Client: The target is a TonB-dependent receptor from Aquimarina, possibly one domain of it: MGATIRGKIVDQKSKQPVKEAAITLTITGMTRLVDIAQVTDDFGSFLWNDLEPGAYDILIMAGGYTNRKISILLNTNEEQEIFIELF

The starting antibody Fv is: VH: EVQLVQSGAEVKKPGASVKVSCKASGYTFTNYIIHWVRQAPGQGLEWIGGIYFDSGSPFYRRKFQGRVTMTADTSTSTVYMELSSLRSEDTAVYYCARTKGYDRVFHYWGQGTLVTVSS VL: DVQVTQSPSSLSASVGDRVTITCRSSESIYPEFNFNDLSWYLHKPGKAPQLLIYEASIRASGVPDRFSGSGSGTDFTLTISSLQPEDFATYYCQQHDGLVVTFGQGTKVEIK

Predicted complex (target, then binder):
């Protein structure tokens, strides 16, 4: 059992990686809130694996950018790849 | 370039079901979501639910839970919305709409499908 | 779920007028993040809705610059700086809470 979210964060205009963006993964829903926090790497990349199926919110903050929220629905053992632009 | 083409108008009796299709065309780099929104005569826009196109995972507004089913056929790039146990209040124009990636912004809209429920 | 309320429900205006429509969300689940997940749509009878503004302030492709959006958190505004004949329509704001999408009740802009 383990779903995976992988992604990449870039600047909307330059398309360059947004390094050291703070990202938090939390469960969308009423039963509990779980914060799993990371910082994007030099390529603007992040990865969560071994996730339970369910609805999640990805909360993104980076200096000089508008904060963004992405909502995602994961099935059992699903791998999802997302691209996120900040502006 | 992105187009959403919906199936034609439907006339149904109360208690019946209707299945509306939405065929997407045009190139996309990312996965996306198809949403369904309706407008009854004299009313505002009402969101029904959506479906992650590639995974086929649907999610519905609670009001429609149990009466709506959304499915995706990736081989034909088509999404279907089926609404059962129809009532006169379900008379509306039904729109499909598509996001860019997994945002909740309806960048592209179908032309609409009128569903009329009358005795 | 997030409720969104538009004000006013309708208005009458003349070509050339500045028009302002507001949208208020009932709550923010993540208030410390001050998200701008608010979109504006234009809808005319017999046509599909048209995206005008997303992320509170970004104009969609092809949308004239007389349309602008502002706001954050729970309070948002759409402004039409100089109303044109083609702008008489119903305007909707839209927000979401997780997977659930919510539209405002609409604001009808009529010619006077």
């Amino acid at each position: 059992m383990g779903a995976t979210i992988r992604g990449k964060i870039v600047d909307q205009k330059s398309k360059q990686p947004v390094k050291e963006a703070a990202i938090t993964l939390t469960i969308t829903g009423m039963t509990r809130l779980v914060d799993i926090a990371q910082v994007t790497d030099d390529f603007g990349s992040f990865l969560w694996n071994d996730l339970e199926p369910g609805a999640y919110d990805i909360l993104i903050m980076a200096g000089g950018y508008t904060n963004r929220k992405i909502s995602i629905l994961l099935n059992t053992n699903e791998e999802q790849e997302i691209f996120i632009e900040l502006f | 370039e992105v187009q959403l083409v919906q199936s034609g108008a439907e006339v149904k009796k109360p208690g019946a079901s209707v299945k509306v299709s939405c065929k997407a065309s045009g190139y996309t780099f990312t996965n996306y979501i198809i949403h369904w929104v309706r407008q009854a005569p004299g009313q505002g826009l009402e969101w029904i639910g959506g479906i992650y196109f590639d995974s086929g995972s649907p999610f519905y507004r609670r009001k429609f839970q149990g009466r709506v089913t959304m499915t995706a056929d990736t081989s034909t790039s088509t999404v279907y919305m089926e609404l059962s146990s129809l009532r006169s209040e379900d008379t509306a124009v039904y729109y499909c709409a598509r996001t860019k990636g997994y945002d909740r912004v309806f960048h592209y809209w179908g032309q609409g499908t009128l569903v009329t429920v009358s005795s | 779920d997030v409720q969104v309320t538009q004000s006013p429900s309708s208005l009458s205006a003349s070509v050339g007028d500045r028009v302002t429509i507001t949208c208020r969300s009932s709550e923010s689940i993540y208030p410390e993040f001050n998200f701008n997940d608010l979109s504006w749509y234009l809808h005319k009878p017999g046509k599909a809705p048209q995206l005008l503004i997303y992320e509170a302030s970004i104009r969609a492709s092809g949308v004239p610059d007389r349309f602008s959006g502002s706001g954050s958190g729970t309070d948002f505004t759409l402004t039409i700086s100089s109303l044109q004949p083609e702008d008489f329509a119903t305007y909707y704001c839209q927000q979401h809470d997780g997977l659930v999408v919510t539209f405002g009740q609409g604001t009808k802009v009529e010619i006077k």

Consultant: Every structure and change in binding here is predicted, not measured.

Client: I number sequentially along each chain, with H: and L: marking the binder's heavy and light chains and no prefix for the target. L:F33 rests on L59 and M61, its backbone hydrogen-bonded to N67, while L:N36 grazes T66. Tell me whether L:F33→S with L:N36→G affects binding.

Consultant: It seems to: predicted binding weakens sharply, and no reliable pose emerges. Serine probably leaves a hydrophobic patch uncovered and glycine may loosen the loop, but their effects can't be separated.

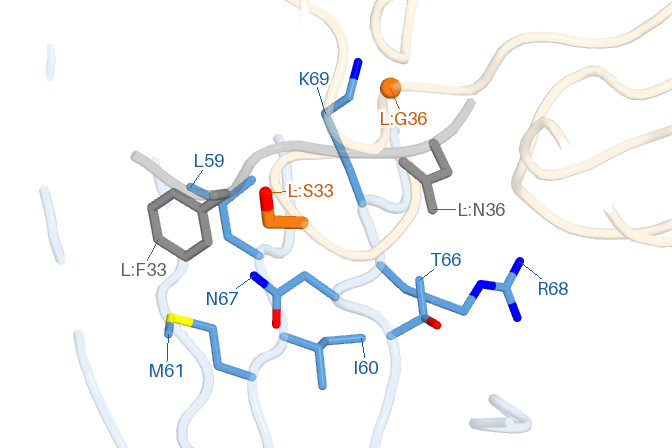
L:F33→S and L:N36→G overlaid on the earlier pose, with old side chains gray, new ones orange, and target residues, including L59, M61, T66 and N67, blue. In every panel, a dashed line is a polar contact in that particular model; only those that persist from model to model count as bonds in the text.

Client: L:Y30 lies against T26, D57, L59 and K69 and hydrogen-bonds to D57. Does L:Y30→R hurt binding?

Consultant: Yes, it hurts predicted binding badly, leaving the binder's placement uncertain. Arginine could in principle pair with D57, so I infer that tyrosine's flat ring supplies a fit that charge can't replace.

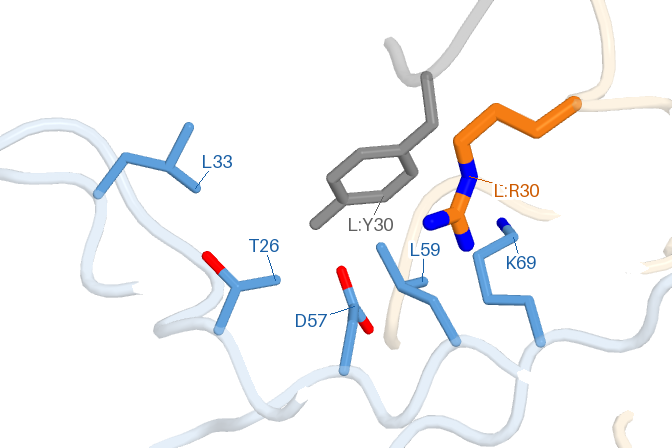
L:Y30→R overlaid on the earlier pose, beside target T26, D57, L59 and K69.

Client: L:D37 forms a salt bridge with K69, and L:V100 has no stable target contact. Could you check whether L:D37→N with L:V100→L gives the target a stronger partner than the running best?

Consultant: No, a much weaker one is predicted, with no dependable pose. Removing the charge opposite K69 is the likelier cause, though the larger leucine could disturb CDR-L3.

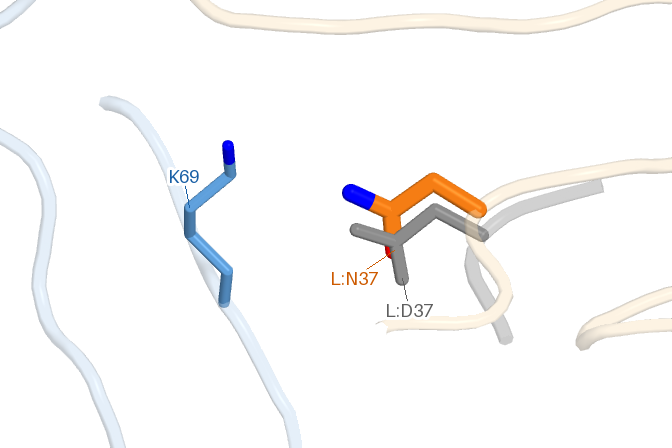
L:D37→N beside target K69.

Client: L:E55 pairs with R68 and touches F87, while L:F33 covers L59 and M61. True or false: the mutant with L:F33→E and L:E55→D binds less tightly than the running best.

Consultant: True, it is predicted to bind less tightly. Its contacts are uncertain, but glutamate is a poor match for a hydrophobic patch, and the shorter aspartate may struggle to reach R68.

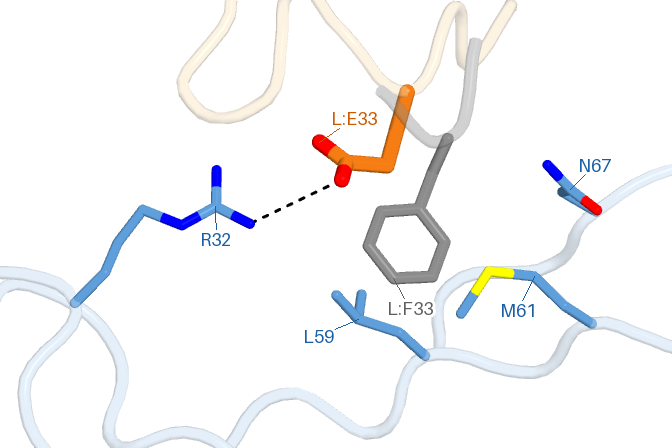
L:F33→E near target R32, L59, M61 and N67.

Client: H:Y102, in CDR-H3, contacts I72, Q80 and I82, with a hydrogen bond to Q80, and L:D37 pairs with K69. What do H:Y102→I and L:D37→Y together do to affinity?

Consultant: They greatly reduce predicted affinity, and the complex has no trustworthy arrangement. Putting a bulky neutral ring opposite K69 probably hurts, though the heavy-chain substitution may share the blame.

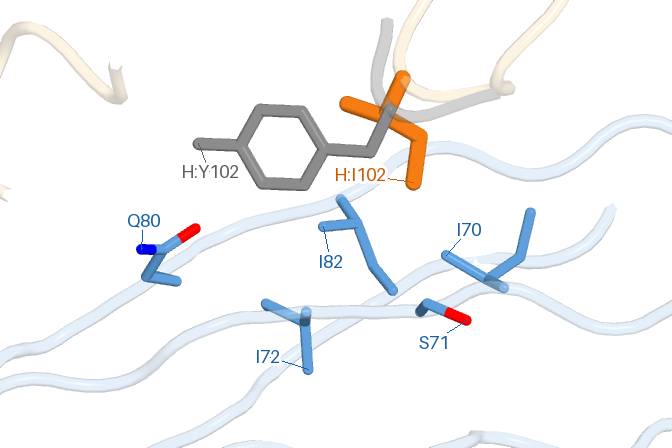
H:Y102→I overlaid on the earlier pose, near target I72, Q80 and I82.

Client: L:F35, in CDR-L1, nestles among L59, N67, R68 and K69. Tell me whether L:F35→E affects binding.

Consultant: It seems to: modelled binding weakens, without a clear pose. Nearby positive charges might appear to invite glutamate, but the ring probably serves to cover L59 and the nonpolar parts of its neighbors.

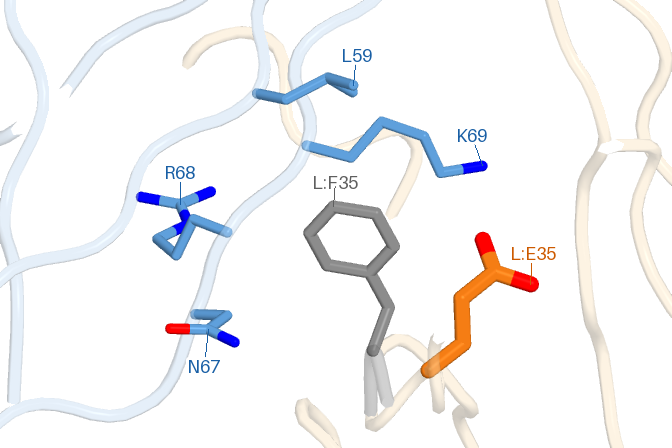
L:F35→E overlaid on the earlier pose, among target L59, N67, R68 and K69.

Client: L:H96 only brushes K69 and S71, while L:F33 sits on L59 and M61. Does L:F33→H with L:H96→D hurt binding?

Consultant: Yes, the predicted loss is large, and the new contacts can't be trusted. Histidine keeps a ring but may be too polar for that patch, and aspartate could add a poorly accommodated charge to CDR-L3.

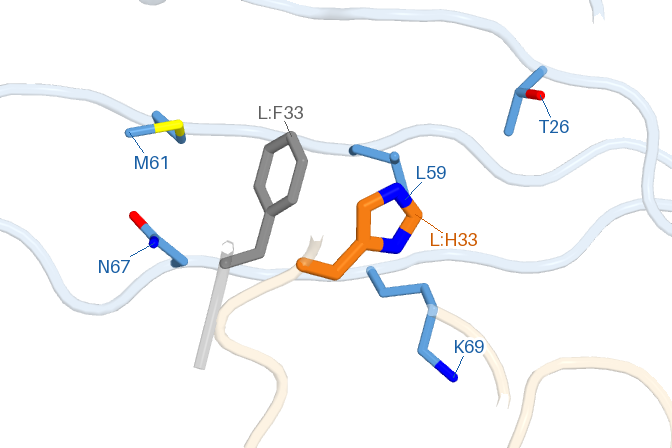
L:F33→H overlaid on the earlier pose, near target L59, M61 and N67.

Client: L:I58 leans on F87, and the backbone of L:G98 hydrogen-bonds to S71. Could you check whether L:I58→E with L:G98→N makes a stronger partner?

Consultant: No, a weaker one, by prediction. L:E58 makes no lasting contact, and L:N98 meets T28 but lacks the bond to S71. Either the lost hydrophobic contact or the lost backbone bond could explain it.

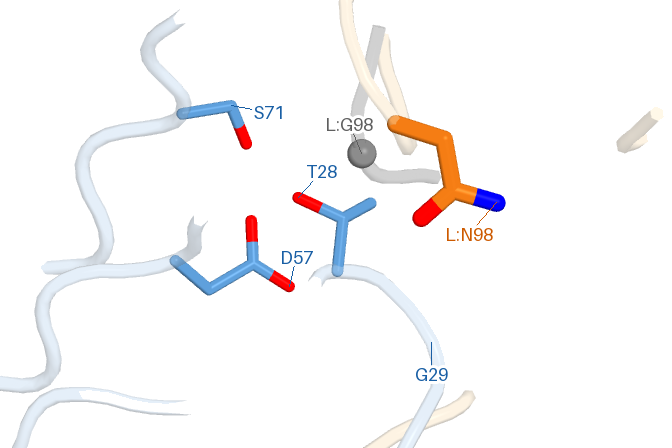
L:G98→N near target T28, G29, D57 and S71.

Client: H:Y102 hydrogen-bonds to Q80, and L:F33 covers L59 and M61. True or false: combining H:Y102→F with L:F33→A loosens binding.

Consultant: True, binding is expected to be far looser, and no convincing pose appears. Phenylalanine removes only a hydroxyl whereas alanine removes a whole ring, so I suspect L:A33, though this mutant doesn't isolate it.

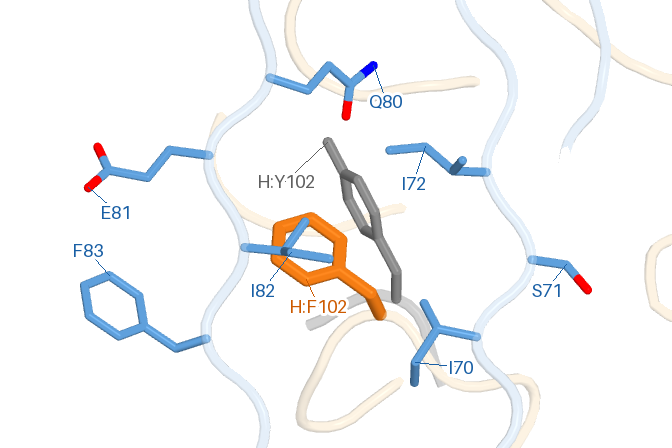
H:Y102→F overlaid on the earlier pose, near target I72, Q80 and I82.

Client: H:S57 hydrogen-bonds to N75, and L:F35 fits against L59 and N67 through K69. What does H:S57→Y with L:F35→W do to affinity?

Consultant: It reduces computed affinity steeply, leaving the geometry unresolved. Both side chains grow, so crowding at either site is plausible, and the bond to N75 may be lost.

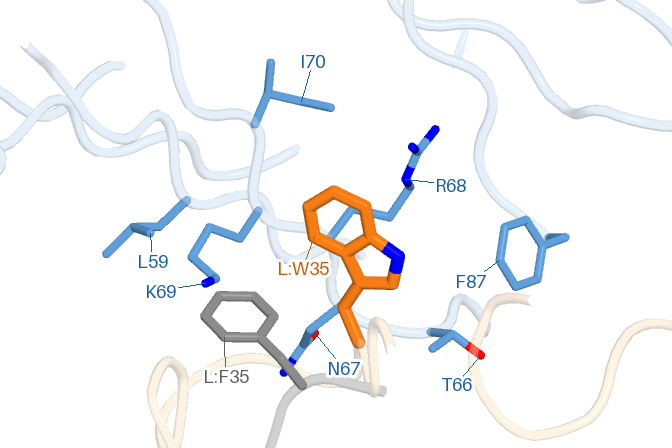
L:F35→W overlaid on the earlier pose, among target L59, N67, R68 and K69.

Client: Tell me whether H:Y102→N alone affects binding, given that tyrosine's contacts with I72, Q80 and I82.

Consultant: It seems to: predicted binding weakens, so the starting design remains the running best. Asparagine keeps I82 and hydrogen-bonds to the backbone of F83, which apparently doesn't make up for losing I72 and Q80 in this setting.

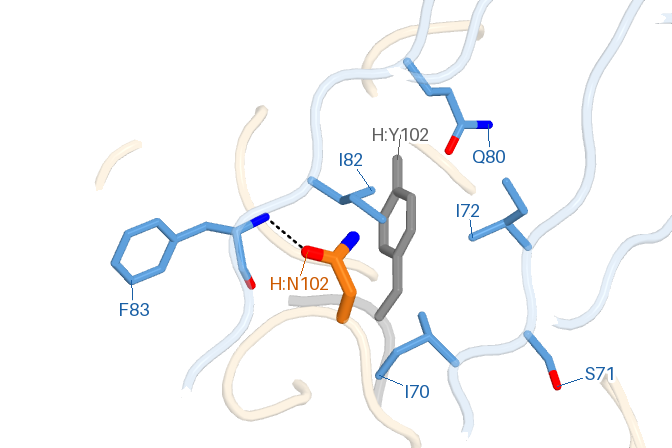
H:Y102→N near target I72, Q80, I82 and F83.

Client: Its neighbor H:G101 has no consistent contact with the target. Does H:G101→I hurt binding?

Consultant: No, it helps predicted binding, and this mutant becomes the running best. H:I101 settles against I82. H:Y102 gives up I72 and its bond to Q80, but now touches F83 and bonds to that residue's backbone. H:Y52 also leaves I72, while L:F33 gains packing against N67. The likely benefit is hydrophobic cover for I82 from a position that had no side chain.

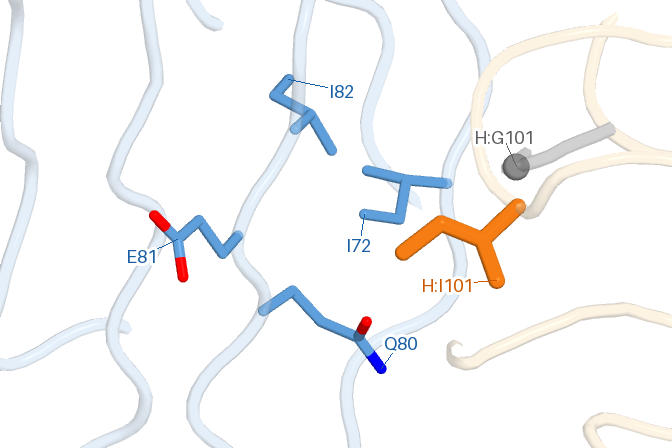
H:G101→I near target I72, Q80 and I82, with the old binder overlaid on the new pose.

Client: H:P58 skims L73, and L:G98 makes its backbone bond to S71. Could you check whether adding H:P58→T and L:G98→H gives a stronger partner?

Consultant: No, a far weaker one is expected, with no credible pose. As with asparagine earlier, a side chain at L:98 may disrupt the close approach to S71. Losing proline could also reshape CDR-H2.

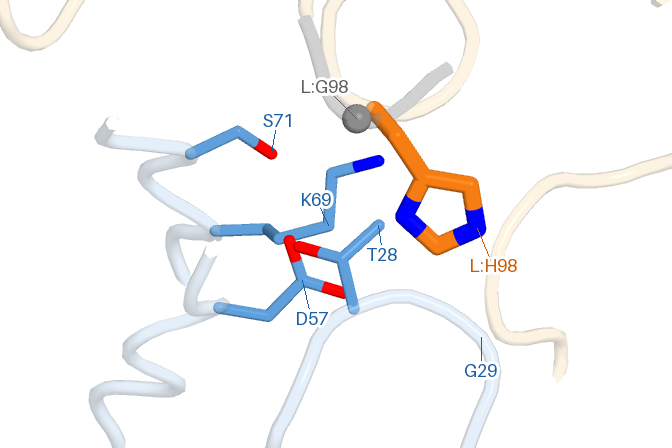
L:G98→H near target T28, G29, D57, K69 and S71.

Client: In the running best, L:N36 rests against T66, and the backbone of L:H96 hydrogen-bonds to K69. True or false: the mutant with L:N36→S and L:H96→Q binds less tightly.

Consultant: True, much less tightly in the prediction, and its placement is uncertain. The contacts don't readily explain so large a loss, since both replacements are polar and glutamine could keep a backbone bond.

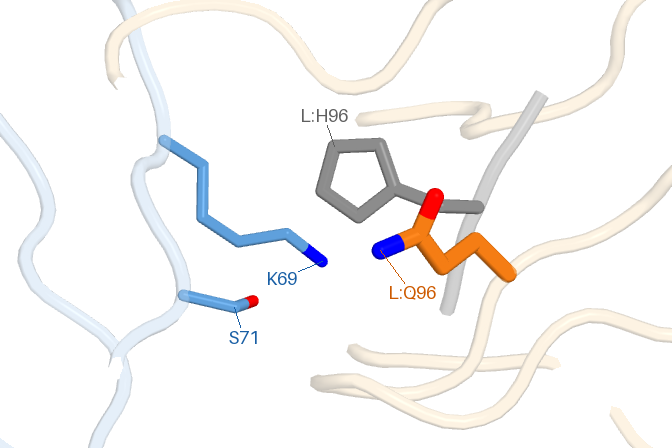
L:H96→Q beside target K69 and S71.

Client: H:D54, in CDR-H2, makes no persistent target contact. What does H:D54→I do to affinity?

Consultant: It leaves predicted affinity about the same and isn't carried forward. Isoleucine doesn't engage the target either, which probably explains why such different chemistry matters so little.

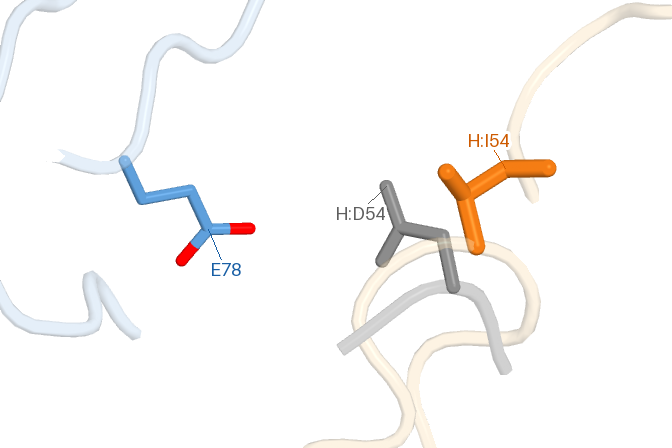
H:D54→I near target E78.

Client: H:Y102 now contacts I70, I82 and F83 and bonds to the F83 backbone, while L:I29 just reaches G29. Tell me whether H:Y102→N with L:I29→L affects binding.

Consultant: It seems to: predicted binding improves, and both substitutions join the running best. H:N102 keeps I70 and the F83 bond and adds a hydrogen bond from its own backbone to R68, although L:E55 loses its salt bridge to R68. L:L29 still only grazes G29. Asagarine fared worse in the starting design, so perhaps H:I101 now supplies the packing that lets a small polar neighbor work. A contribution from L:L29 can't be excluded.

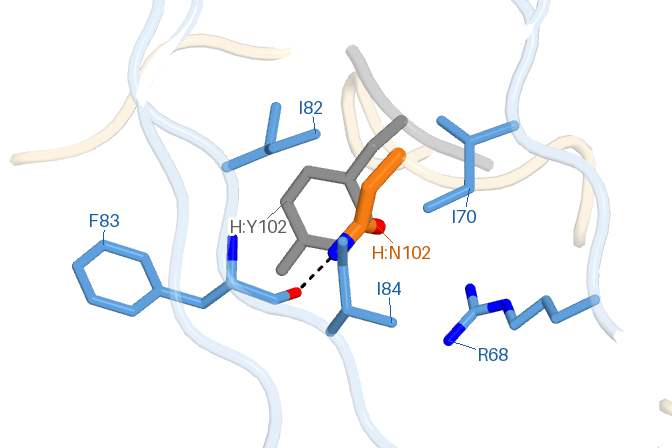
H:Y102→N near target R68, I70, I82 and F83.

Client: H:N102 bonds to R68 and F83, and L:D37 still pairs with K69. Does H:N102→D with L:D37→L hurt binding?

Consultant: Yes, it hurts modelled binding severely. H:D102 gains a salt bridge to R68 but loses the F83 bond, probably because it lacks asparagine's hydrogen-bond donor. L:L37 touches K69 without balancing its charge. Either loss, or both, may outweigh the new bridge and an added hydrogen bond from H:S55 to E78.

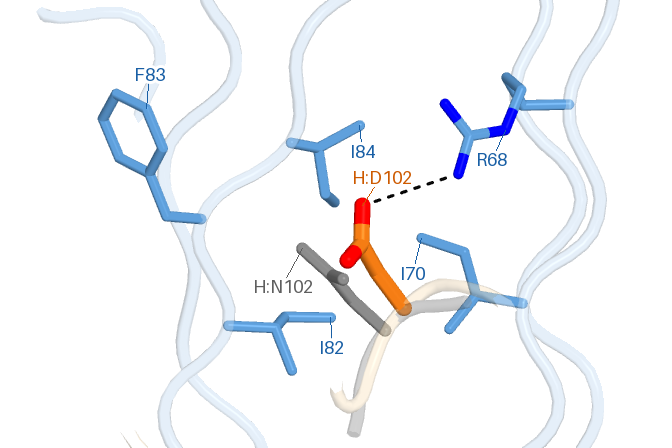
H:N102→D near target R68, I70, I82 and F83.

Client: H:R104 hydrogen-bonds to the backbone of S71, and L:D97 lightly touches K69. Could you check whether H:R104→F with L:D97→E gives a stronger partner than the running best?

Consultant: Yes, a stronger partner is predicted, and both substitutions are kept. H:F104 merely brushes S71, without the hydrogen bond, and L:E97 still hardly meets K69. These contacts don't explain the gain, and neither substitution can be credited alone.

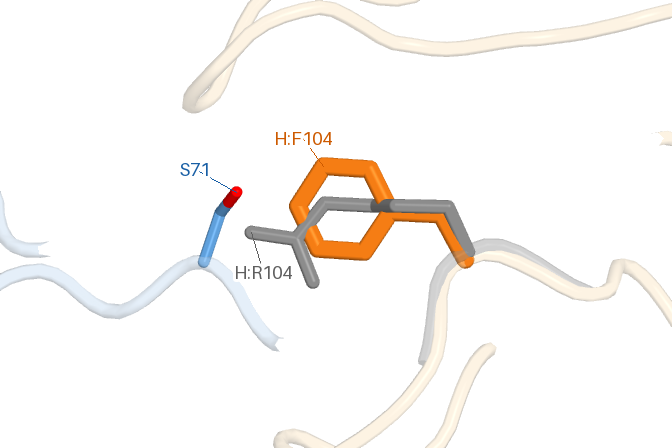
H:R104→F beside target S71.

Client: Which design is best overall?

Consultant: The one carrying H:G101→I, H:Y102→N, H:R104→F, L:I29→L and L:D97→E. It is predicted to bind far better than the start, with moderate confidence in its modelled interface. Its sequence is: VH: EVQLVQSGAEVKKPGASVKVSCKASGYTFTNYIIHWVRQAPGQGLEWIGGIYFDSGSPFYRRKFQGRVTMTADTSTSTVYMELSSLRSEDTAVYYCARTKINDFVFHYWGQGTLVTVSS VL: DVQVTQSPSSLSASVGDRVTITCRSSESLYPEFNFNDLSWYLHKPGKAPQLLIYEASIRASGVPDRFSGSGSGTDFTLTISSLQPEDFATYYCQQHEGLVVTFGQGTKVEIK

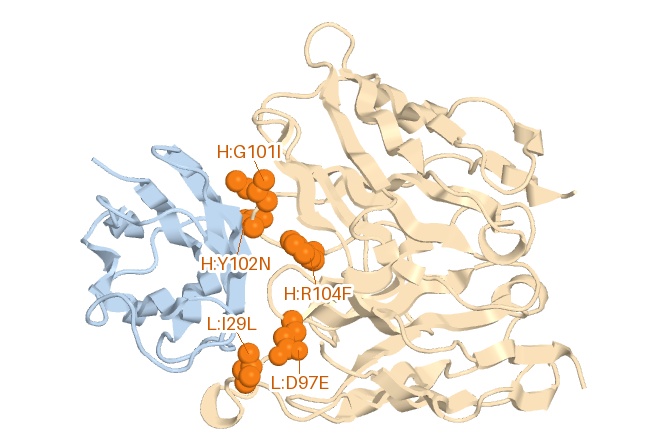
The whole final complex, with the target pale blue, the binder pale orange, and side chains that differ from the start as orange spheres.

Client: What does this target want from a binder?

Consultant: The predictions favor aromatic side chains around L59, namely tyrosine at L:30, which also bonds to D57, and phenylalanine at L:33 and L:35. They favor keeping aspartate at L:37 opposite K69 and glycine at L:98 beside S71. The best design also has L:E55 paired with R68 again, L:I58 against F87, L:N36 against T66, the L:H96 backbone bonded to K69, and H:S57 bonded to N75. Most of these positions change only in pairs, so their individual importance is inferred.

In CDR-H3, the predictions favor hydrophobic isoleucine at H:101 against I82 and, in that company, asparagine at H:102 bonding to the F83 backbone. H:F104 and L:E97 are favored as a pair, for unclear reasons. They argue against making the CDR-L1 aromatics small or charged, removing the acid facing K69, adding a side chain at L:98, or assuming that a new salt bridge repays the loss of existing bonds.